The nanobody covered a surface of indolepyruvate oxidoreductase subunit beta that ran from a largely hydrophobic patch between helices, past an arginine and a glutamate, to a group of strands and an adjoining loop.

The target sequence was: MKKPKEFNIVAIGTGGQGILTLTFIIAEAALRQGYDVKTSELHGLAQRGGSVSCHIRFGKKIYSPIVRESEANLIIALEPLEALRACYYGSKENGTVILFNTFPIVPLSVSILKESYPSLEKIENVLKEFSLKVIPINATEIAKKELGKGVFANVFMLGYAFGLNLIPIEKKNLEEGIKEVVKEKYLESNLRAFELGVEKAKS

The starting nanobody was: QVQLQESGGGLVEAGGSLRLSCLGSGLTSSIIEMGWFRQAPGKEREFVASILFLLNVPNYADSVKGRFTISRDNAKNTVYLQMSSLKPEDTAVYYCAGLARFMERVWGQGTQVTVSS

This is the structural model for those sequences.
């Protein structure tokens, strides 16, 4: 895998989906691979259970923690509606891939009427205008079925992105990132979630 | 630069209705979501409702769900909050807020809503 001058990731979801954990894992892995790394955390309008967005930039030299409009290489969305908030960071011409979890989540402190939630088809059609490729996966349902809990969807998505060759970080460094960031009592489950994501990318 | 201007506030009896408007001006193409917050005397500013510009998806605080409706007029660069079944506890200064593509917040100056019993 060639070492890029710059690689830009936007990770987005709702509170409680582990966006910060995912961000710290990627940043640690990128550091171990010898990249310069900068990250930032951004929040939407709602105070609790609302949108959480993290920018992760790594490469030879990184001057700012913020991904510019249209410059994301990879967008990882843990909730389908949240992908719409981040899609502006992508573009077809810059080769952006959007990987998104198709399981919808309504925040505890803010709700959306079920009849107002757009269909996955409508969401995908919008995302296609901002990306070269849109990859849906029901990571939450797979994590619930195979690991017993949907909370592992974030690390599953990371494994899936690696298995699809969407992230220029070696598997070993991603695994070491998980070991460094994740608490010992959850380590085995998160490593299993990562490997499950890698396996599903081969199917 | 984005500027937000609220209008439509006033005095209304309990059970009544009121429509707030928020007009965006300036570099409005950078806004991805607009919404409303409110602040009652002695309380913290709290989220009320928002609308995501892509696909016009509304979100509501539980306290106003079913009574308030947020909508958008793309041609006029305006977001509306239709408030119905108003209660005295809805009395507050209502602030329009915008969220730019870098998650930067923009605020209006506020409009007073007073619900009398």
């Amino acid at each position: 895998m060639k070492k890029p001058k710059e690689f830009n990731i936007v990770a987005i979801g709702t509170g409680g989906q582990g966006i910060l954990t995912l961000t710290f894992i990627i940043a640690e892995a990128a550091l171990r691979q010898g990249y310069d790394v900068k990250t930032s955390e951004l929040h939407g309008l709602a105070q609790r259970g609302g949108s959480v967005s993290c920018h992760i930039r790594f490469g030879k030299k990184i001057y700012s923690p913020i991904v510019r409009e249209s410059e994301a290489n990879l967008i990882i969305a843990l909730e389908p509606l949240e992908a719409l908030r981040a899609c502006y960071y992508g573009s077809k011409e810059n080769g952006t891939v959007i990987l998104f979890n198709t399981f919808p989540i309504v925040p505890l402190s803010v709700s959306i009427l079920k009849e107002s939630y757009p269909s996955l088809e409508k969401i995908e059609n919008v995302l296609k205008e901002f990306s070269l490729k849109v990859i849906p996966i029901n990571a939450t349902e797979i994590a619930k079925k195979e690991l017993g809990k949907g909370v592992f969807a974030n690390v599953f998505m990371l494994g899936y992105a690696f298995g699809l060759n969407l992230i220029p970080i070696e598997k070993k460094n991603l695994e070491e990132g998980i070991k460094e960031v994740v608490k010992e009592k959850y380590l085995e489950s998160n490593l299993r979630a990562f490997e499950l994501g890698v396996e599903k990318a081969k199917s | 630069q984005v500027q937000l201007q609220e209008s439509g506030g006033g005095l209304v009896e309990a059970g009544g209705s009121l429509r707030l408007s928020c007009l965006g001006s300036g570099l409005t193409s950078s806004i991805i979501e607009m919404g409303w917050f409110r602040q009652a005397p002695g309380k913290e500013r709290e989220f009320v409702a928002s609308i995501l510009f892509l696909l016009n998806v509304p979100n509501y605080a539980d306290s106003v769900k079913g009574r308030f409706t947020i909508s958008r007029d793309n041609a006029k660069n305006t977001v509306y909050l239709q408030m119905s079944s108003l209660k005295p506890e809805d009395t507050a200064v209502y602030y329009c807020a915008g969220l730019a593509r870098f998650m930067e917040r923009v605020w209006g100056q506020g409009t007073q809503v007073t619900v009398s019993s």

All structures and effects on binding described here were computed rather than measured, and they may be mistaken. Numbering is sequential along each chain and follows no antibody scheme.

At the start, the binder's CDR2 laid Leu52, Leu54, Leu55 and Val57 on the helical patch. Glu33 in CDR1 formed a salt bridge with target Arg85, while CDR3 reached target Leu42, Leu45 and Glu69. Each mutant was made from the working design, the best found so far, and compared with it.

The first mutant, E33Y/L55W, was far less likely to bind, by the model. Binder Leu55 had nestled among target Leu84, Pro118, Lys122, Ile123 and Val126, where tryptophan may have been too bulky, and tyrosine could not replace the charge of Glu33. No reliable complex emerged to confirm either explanation.

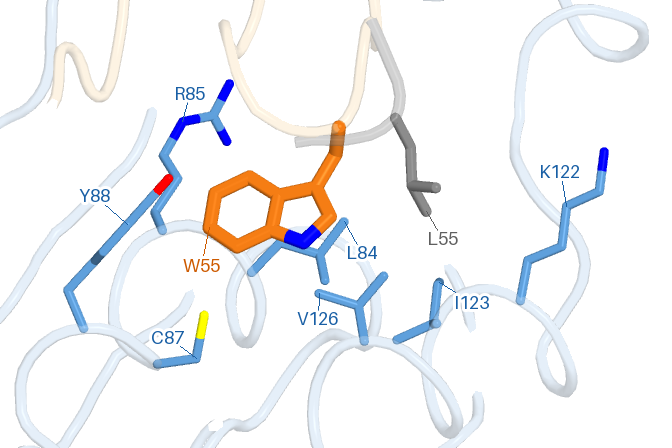
L55W overlaid on the earlier pose, with the old side chain gray, the new one orange, and target residues including Leu84, Tyr88 and Val126 blue. Here and below, any dashes link polar atoms that lie close in one sampled model; the text goes by what most predictions agree on, which may be fewer bonds.

L55S/N59S also made predicted binding much less likely. Binder Asn59 had no steady contact to lose, whereas a small, polar serine at 55 would give up leucine's hydrophobic packing. That was the more plausible cause, although the mutant's placement was uncertain.

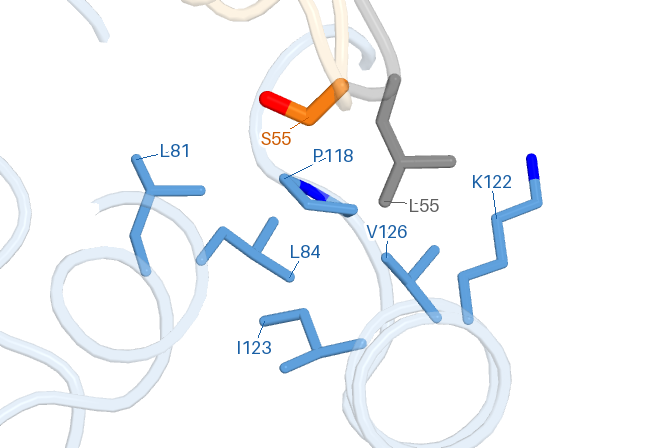
L55S near target Leu84, Pro118, Ile123 and Val126.

With E33M/L55Y, the modelled likelihood of binding again fell steeply. Methionine removed the charge facing target Arg85, and tyrosine brought a long, rigid side chain to the leucine's site. Without a dependable pose, the new contacts remained unknown.

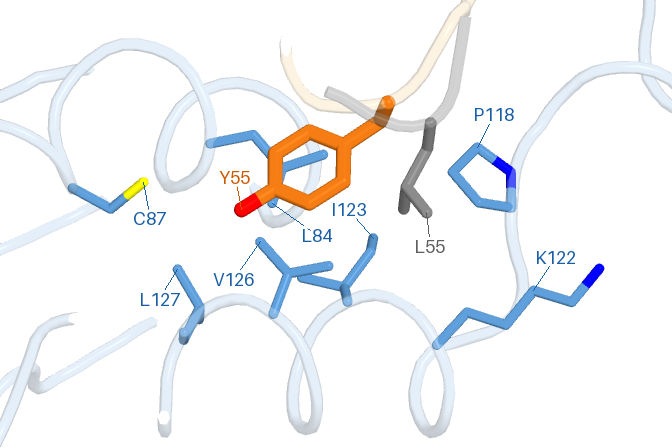
L55Y overlaid on the earlier pose, beside target Leu84, Ile123, Val126 and Leu127.

The model judged I32K/L55V less likely to bind. Binder Lys32 stayed against target Tyr88 and traded isoleucine's contact with Arg85 for a salt bridge to Glu69. The shorter Val55 reached only target Leu84, which binder Leu52 no longer touched. The new charge pair apparently did not make up for the thinner packing.

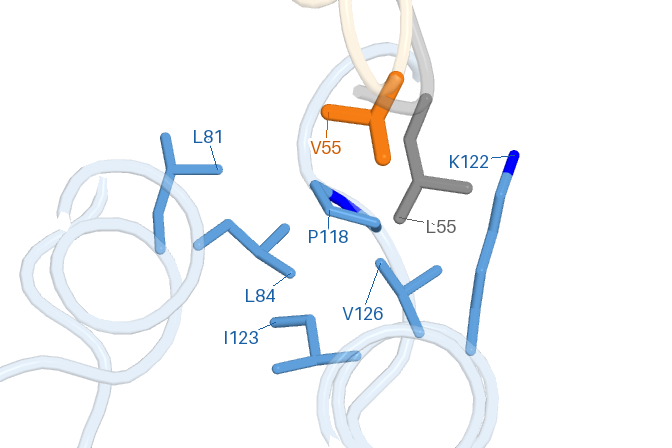
L55V with target Leu84, Pro118, Lys122 and Val126.

L52W/M103W was predicted to be far less likely to bind. Binder Leu52 had rested on target Leu81, Leu84 and Arg85, and Met103 on Leu42. Either tryptophan might have crowded its site, but the model could not place the mutant with confidence.

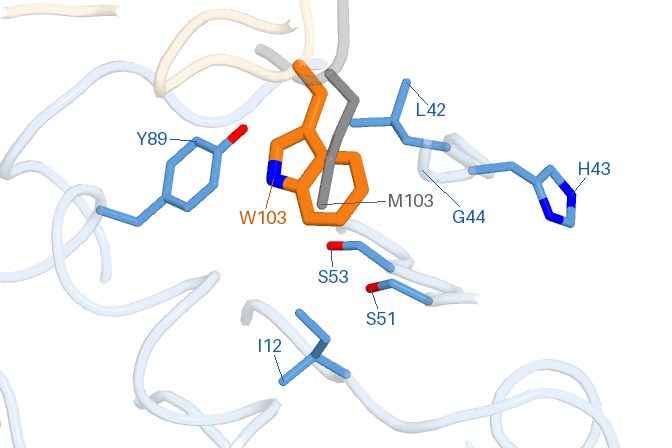
M103W near target Leu42, His43, Gly44 and Ser53.

S30R/M103F was more likely to bind, by the model, and became the working design. Where Ser30 had made no lasting contact, binder Arg30 formed a salt bridge with target Glu69. Phe103 kept methionine's contact with target Leu42 and extended it to His43, Gly44, Ser53 and Arg85, suggesting that a flat ring covered this surface more fully. Either edit could have contributed.

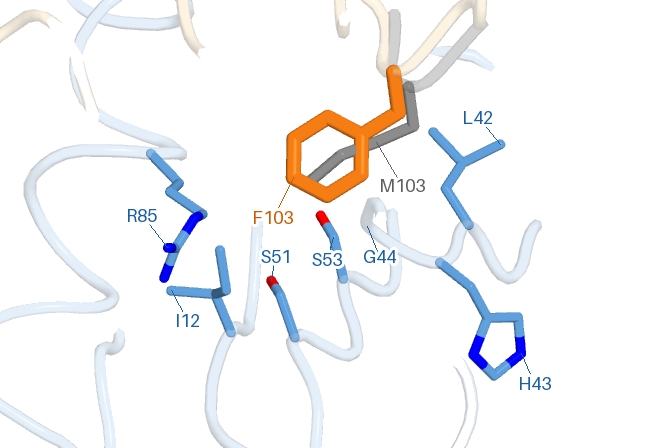
M103F among target Leu42, His43, Gly44, Ser53 and Arg85.

I32L/F103M lowered the predicted chance of binding. Binder Leu32 touched target Tyr88 as isoleucine had, but the restored methionine retreated to Leu42 alone. This supported a role for the phenyl ring, although a cost from I32L could not be excluded.

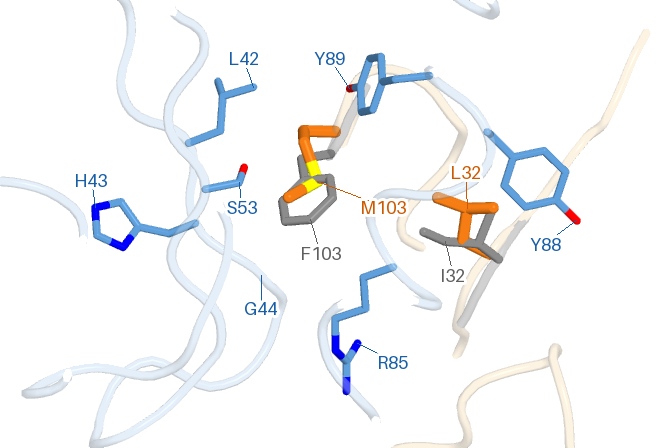
F103M and I32L with target Leu42, His43, Arg85 and Tyr88.

For L54H/L55G, binding was computed to be much less likely. Binder Leu54 had lain against target Leu84, Tyr88 and Val126, alongside Leu55. A polar histidine followed by a glycine presumably stripped away much of this hydrophobic contact, and no trustworthy pose remained.

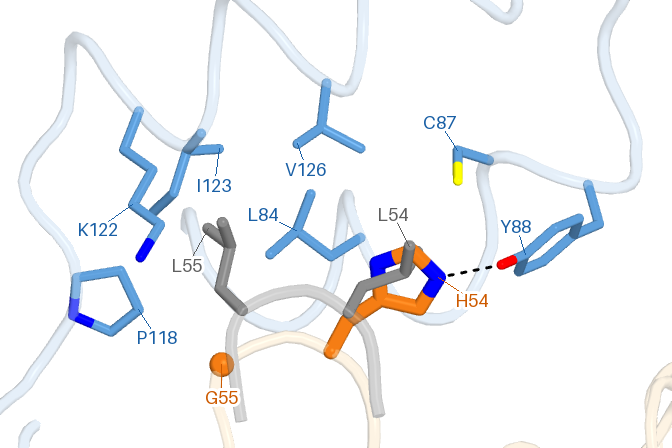
L54H and L55G beside target Leu84, Tyr88, Ile123 and Val126.

R30H/E33G likewise brought a large drop in the modelled likelihood of binding. It removed the binder charges that had paired with target Glu69 and Arg85, which glycine and a mostly neutral histidine were poorly suited to replace. The complex was too uncertain to show which loss mattered more.

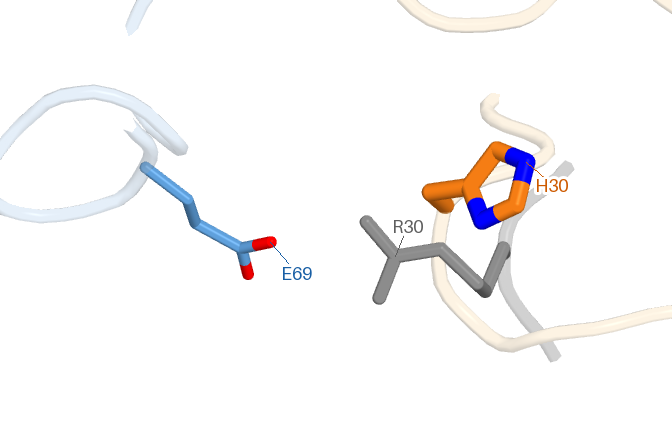
R30H overlaid on the earlier pose, with target Glu69.

The model found P58T/F102N more likely to bind, and both edits were carried forward. Binder Pro58 had leaned on target Ser116, which Thr58 only grazed. Phe102 had contacted target Arg68, Glu69 and Tyr89, whereas Asn102 merely brushed Leu42 and Tyr89. A small polar residue may have suited those charged surroundings, but the diminished contacts did not themselves explain the gain.

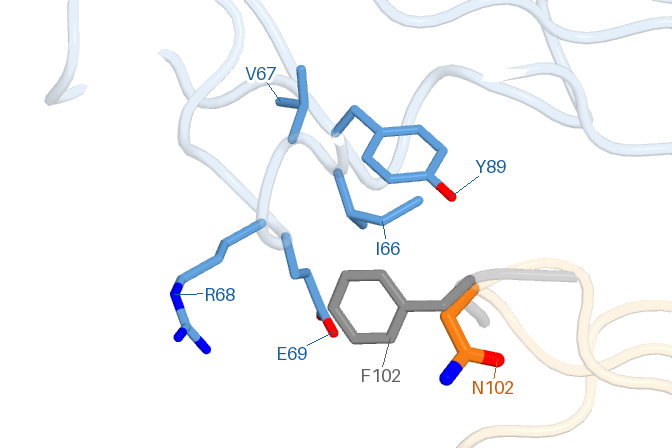
F102N near target Arg68, Glu69 and Tyr89.

Against this new working design, L54A/V57G was predicted to be less likely to bind. Binder Ala54 kept target Leu84 but lost Tyr88 and Val126, and Gly57 gave up valine's hold on Leu81 and Pro118. Gains elsewhere, including a hydrogen bond from binder Thr58 to target Glu115, seemed not to offset the lost hydrophobic packing.

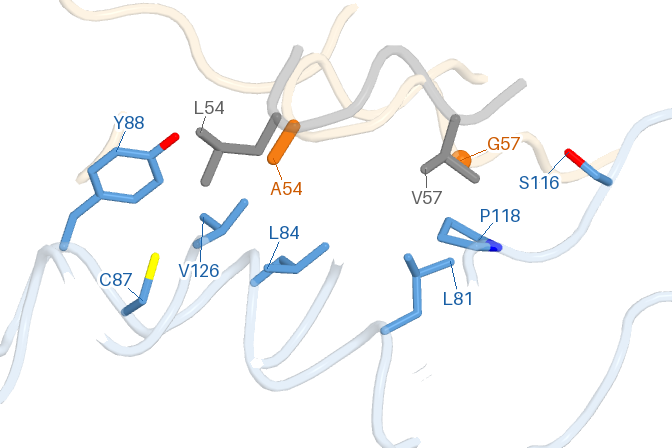
L54A and V57G with target Leu81, Leu84, Tyr88, Pro118 and Val126.

I32A/V57P left the modelled chance of binding about unchanged. Proline's ring took over the contacts of binder Val57 with target Leu81 and Pro118. Ala32 lost target Arg85 and scarcely reached Tyr88, and binder Leu52 slipped off target Leu81, with no evident net cost. The working design was retained.

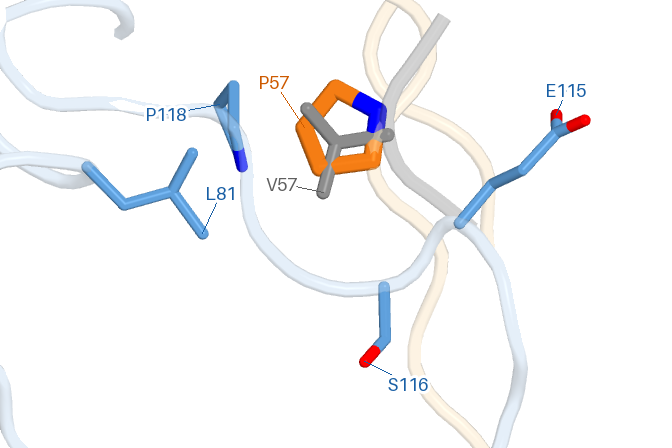
V57P beside target Leu81, Ser116 and Pro118.

F53K/R105I was also about as likely to bind as the working design, by the model, and was not adopted. Neither phenylalanine nor lysine at binder position 53 engaged the target steadily. Ile105 lay against target Leu45 as arginine had, suggesting that this contact needed no charge.

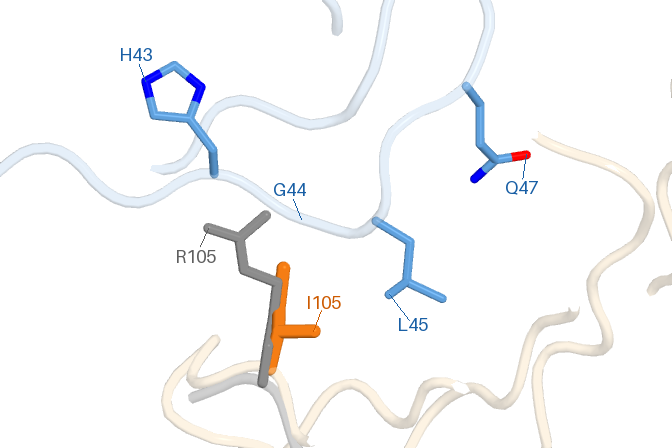
R105I near target Gly44, Leu45 and Gln47.

Predicted binding became less likely with I32T/V57I. Binder Ile57 preserved the contacts with target Leu81 and Pro118, Thr32 kept Tyr88 but lost Arg85, and binder Leu52 parted from target Leu81. Similar losses had been tolerated in I32A/V57P, so the contacts left this decline unexplained.

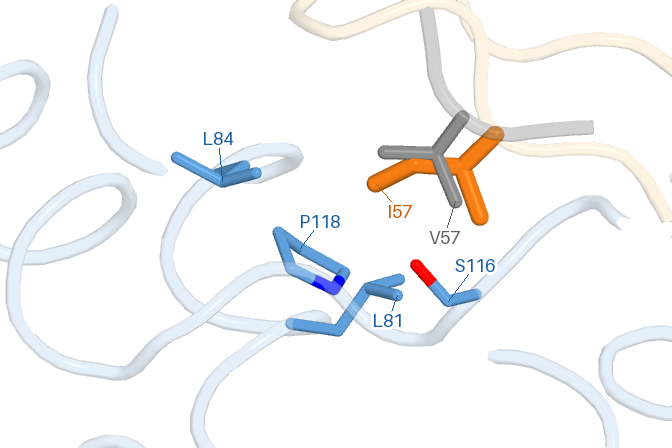
V57I with target Leu81, Leu84 and Pro118.

L99S/N102F was far less likely to bind, according to the model. Binder Leu99 had covered target Gly44 and Leu45, while serine touched only Leu45. Phe102 settled back against target Arg68 and Tyr89, partly reversing the earlier P58T/F102N change. The loss of hydrophobic bulk at 99 and the returning ring could each have played a part.

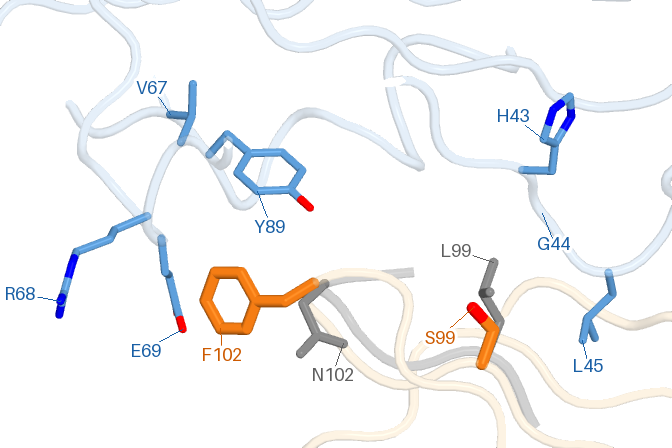
N102F and L99S among target Gly44, Leu45, Arg68 and Tyr89.

V57Y/T58Q made little difference to the predicted likelihood of binding and was not kept. Binder Tyr57 retained target Leu81 and Pro118 and added Val110 and Tyr117, while Gln58 skimmed Val110 and Glu115 instead of Ser116. Binder Asn59 also gained a hydrogen bond to target Ser109. The broader interface brought no clear advantage, for reasons the contacts did not reveal.

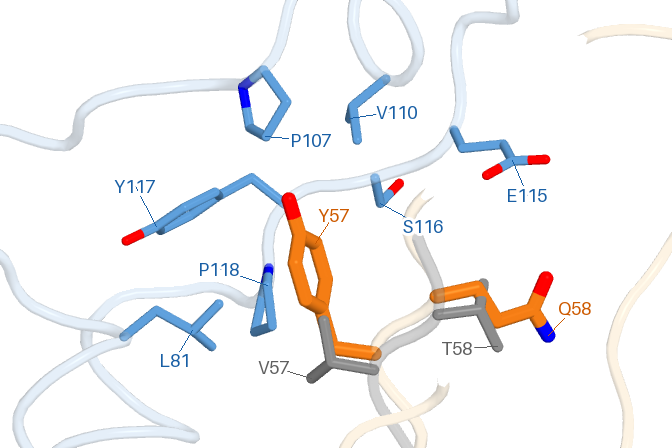
V57Y and T58Q beside target Leu81, Val110, Glu115, Tyr117 and Pro118.

The best design overall therefore carried S30R/P58T/F102N/M103F. By the model it was far more likely to bind than the starting nanobody, although confidence in its interface was only moderate.

Its sequence was: QVQLQESGGGLVEAGGSLRLSCLGSGLTSRIIEMGWFRQAPGKEREFVASILFLLNVTNYADSVKGRFTISRDNAKNTVYLQMSSLKPEDTAVYYCAGLARNFERVWGQGTQVTVSS

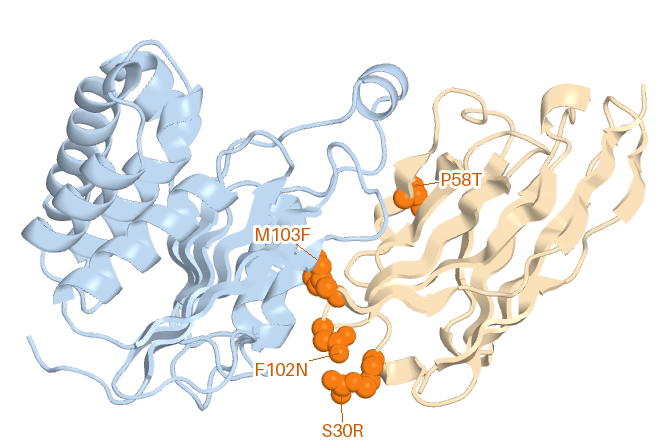
The final complex, with the target pale blue, the binder pale orange, and the side chains changed by S30R/P58T/F102N/M103F shown as orange spheres.

Because every mutant carried paired edits, the preferences of single positions remained inferences. The predictions favored medium-sized hydrophobic side chains on the target's helical patch, with leucines at binder positions 52, 54 and especially 55, where every mutant with a larger or smaller replacement fared worse. They favored complementary charges, with binder Arg30 and Arg101 facing target Glu69 and binder Glu33 facing target Arg85. Over target Leu42 to Leu45, the preferred binder offered phenylalanine at 103 and leucine at 99, with asparagine rather than phenylalanine at 102.

Binder positions 53 and 105 tolerated the changes tried, and 57 accepted proline or tyrosine, both of which kept contact with target Leu81 and Pro118. The predictions argued against shrinking the CDR2 leucines or exchanging them for polar or bulky aromatic residues, against removing the salt bridges, and against treating additional contacts as sufficient evidence of a better binder.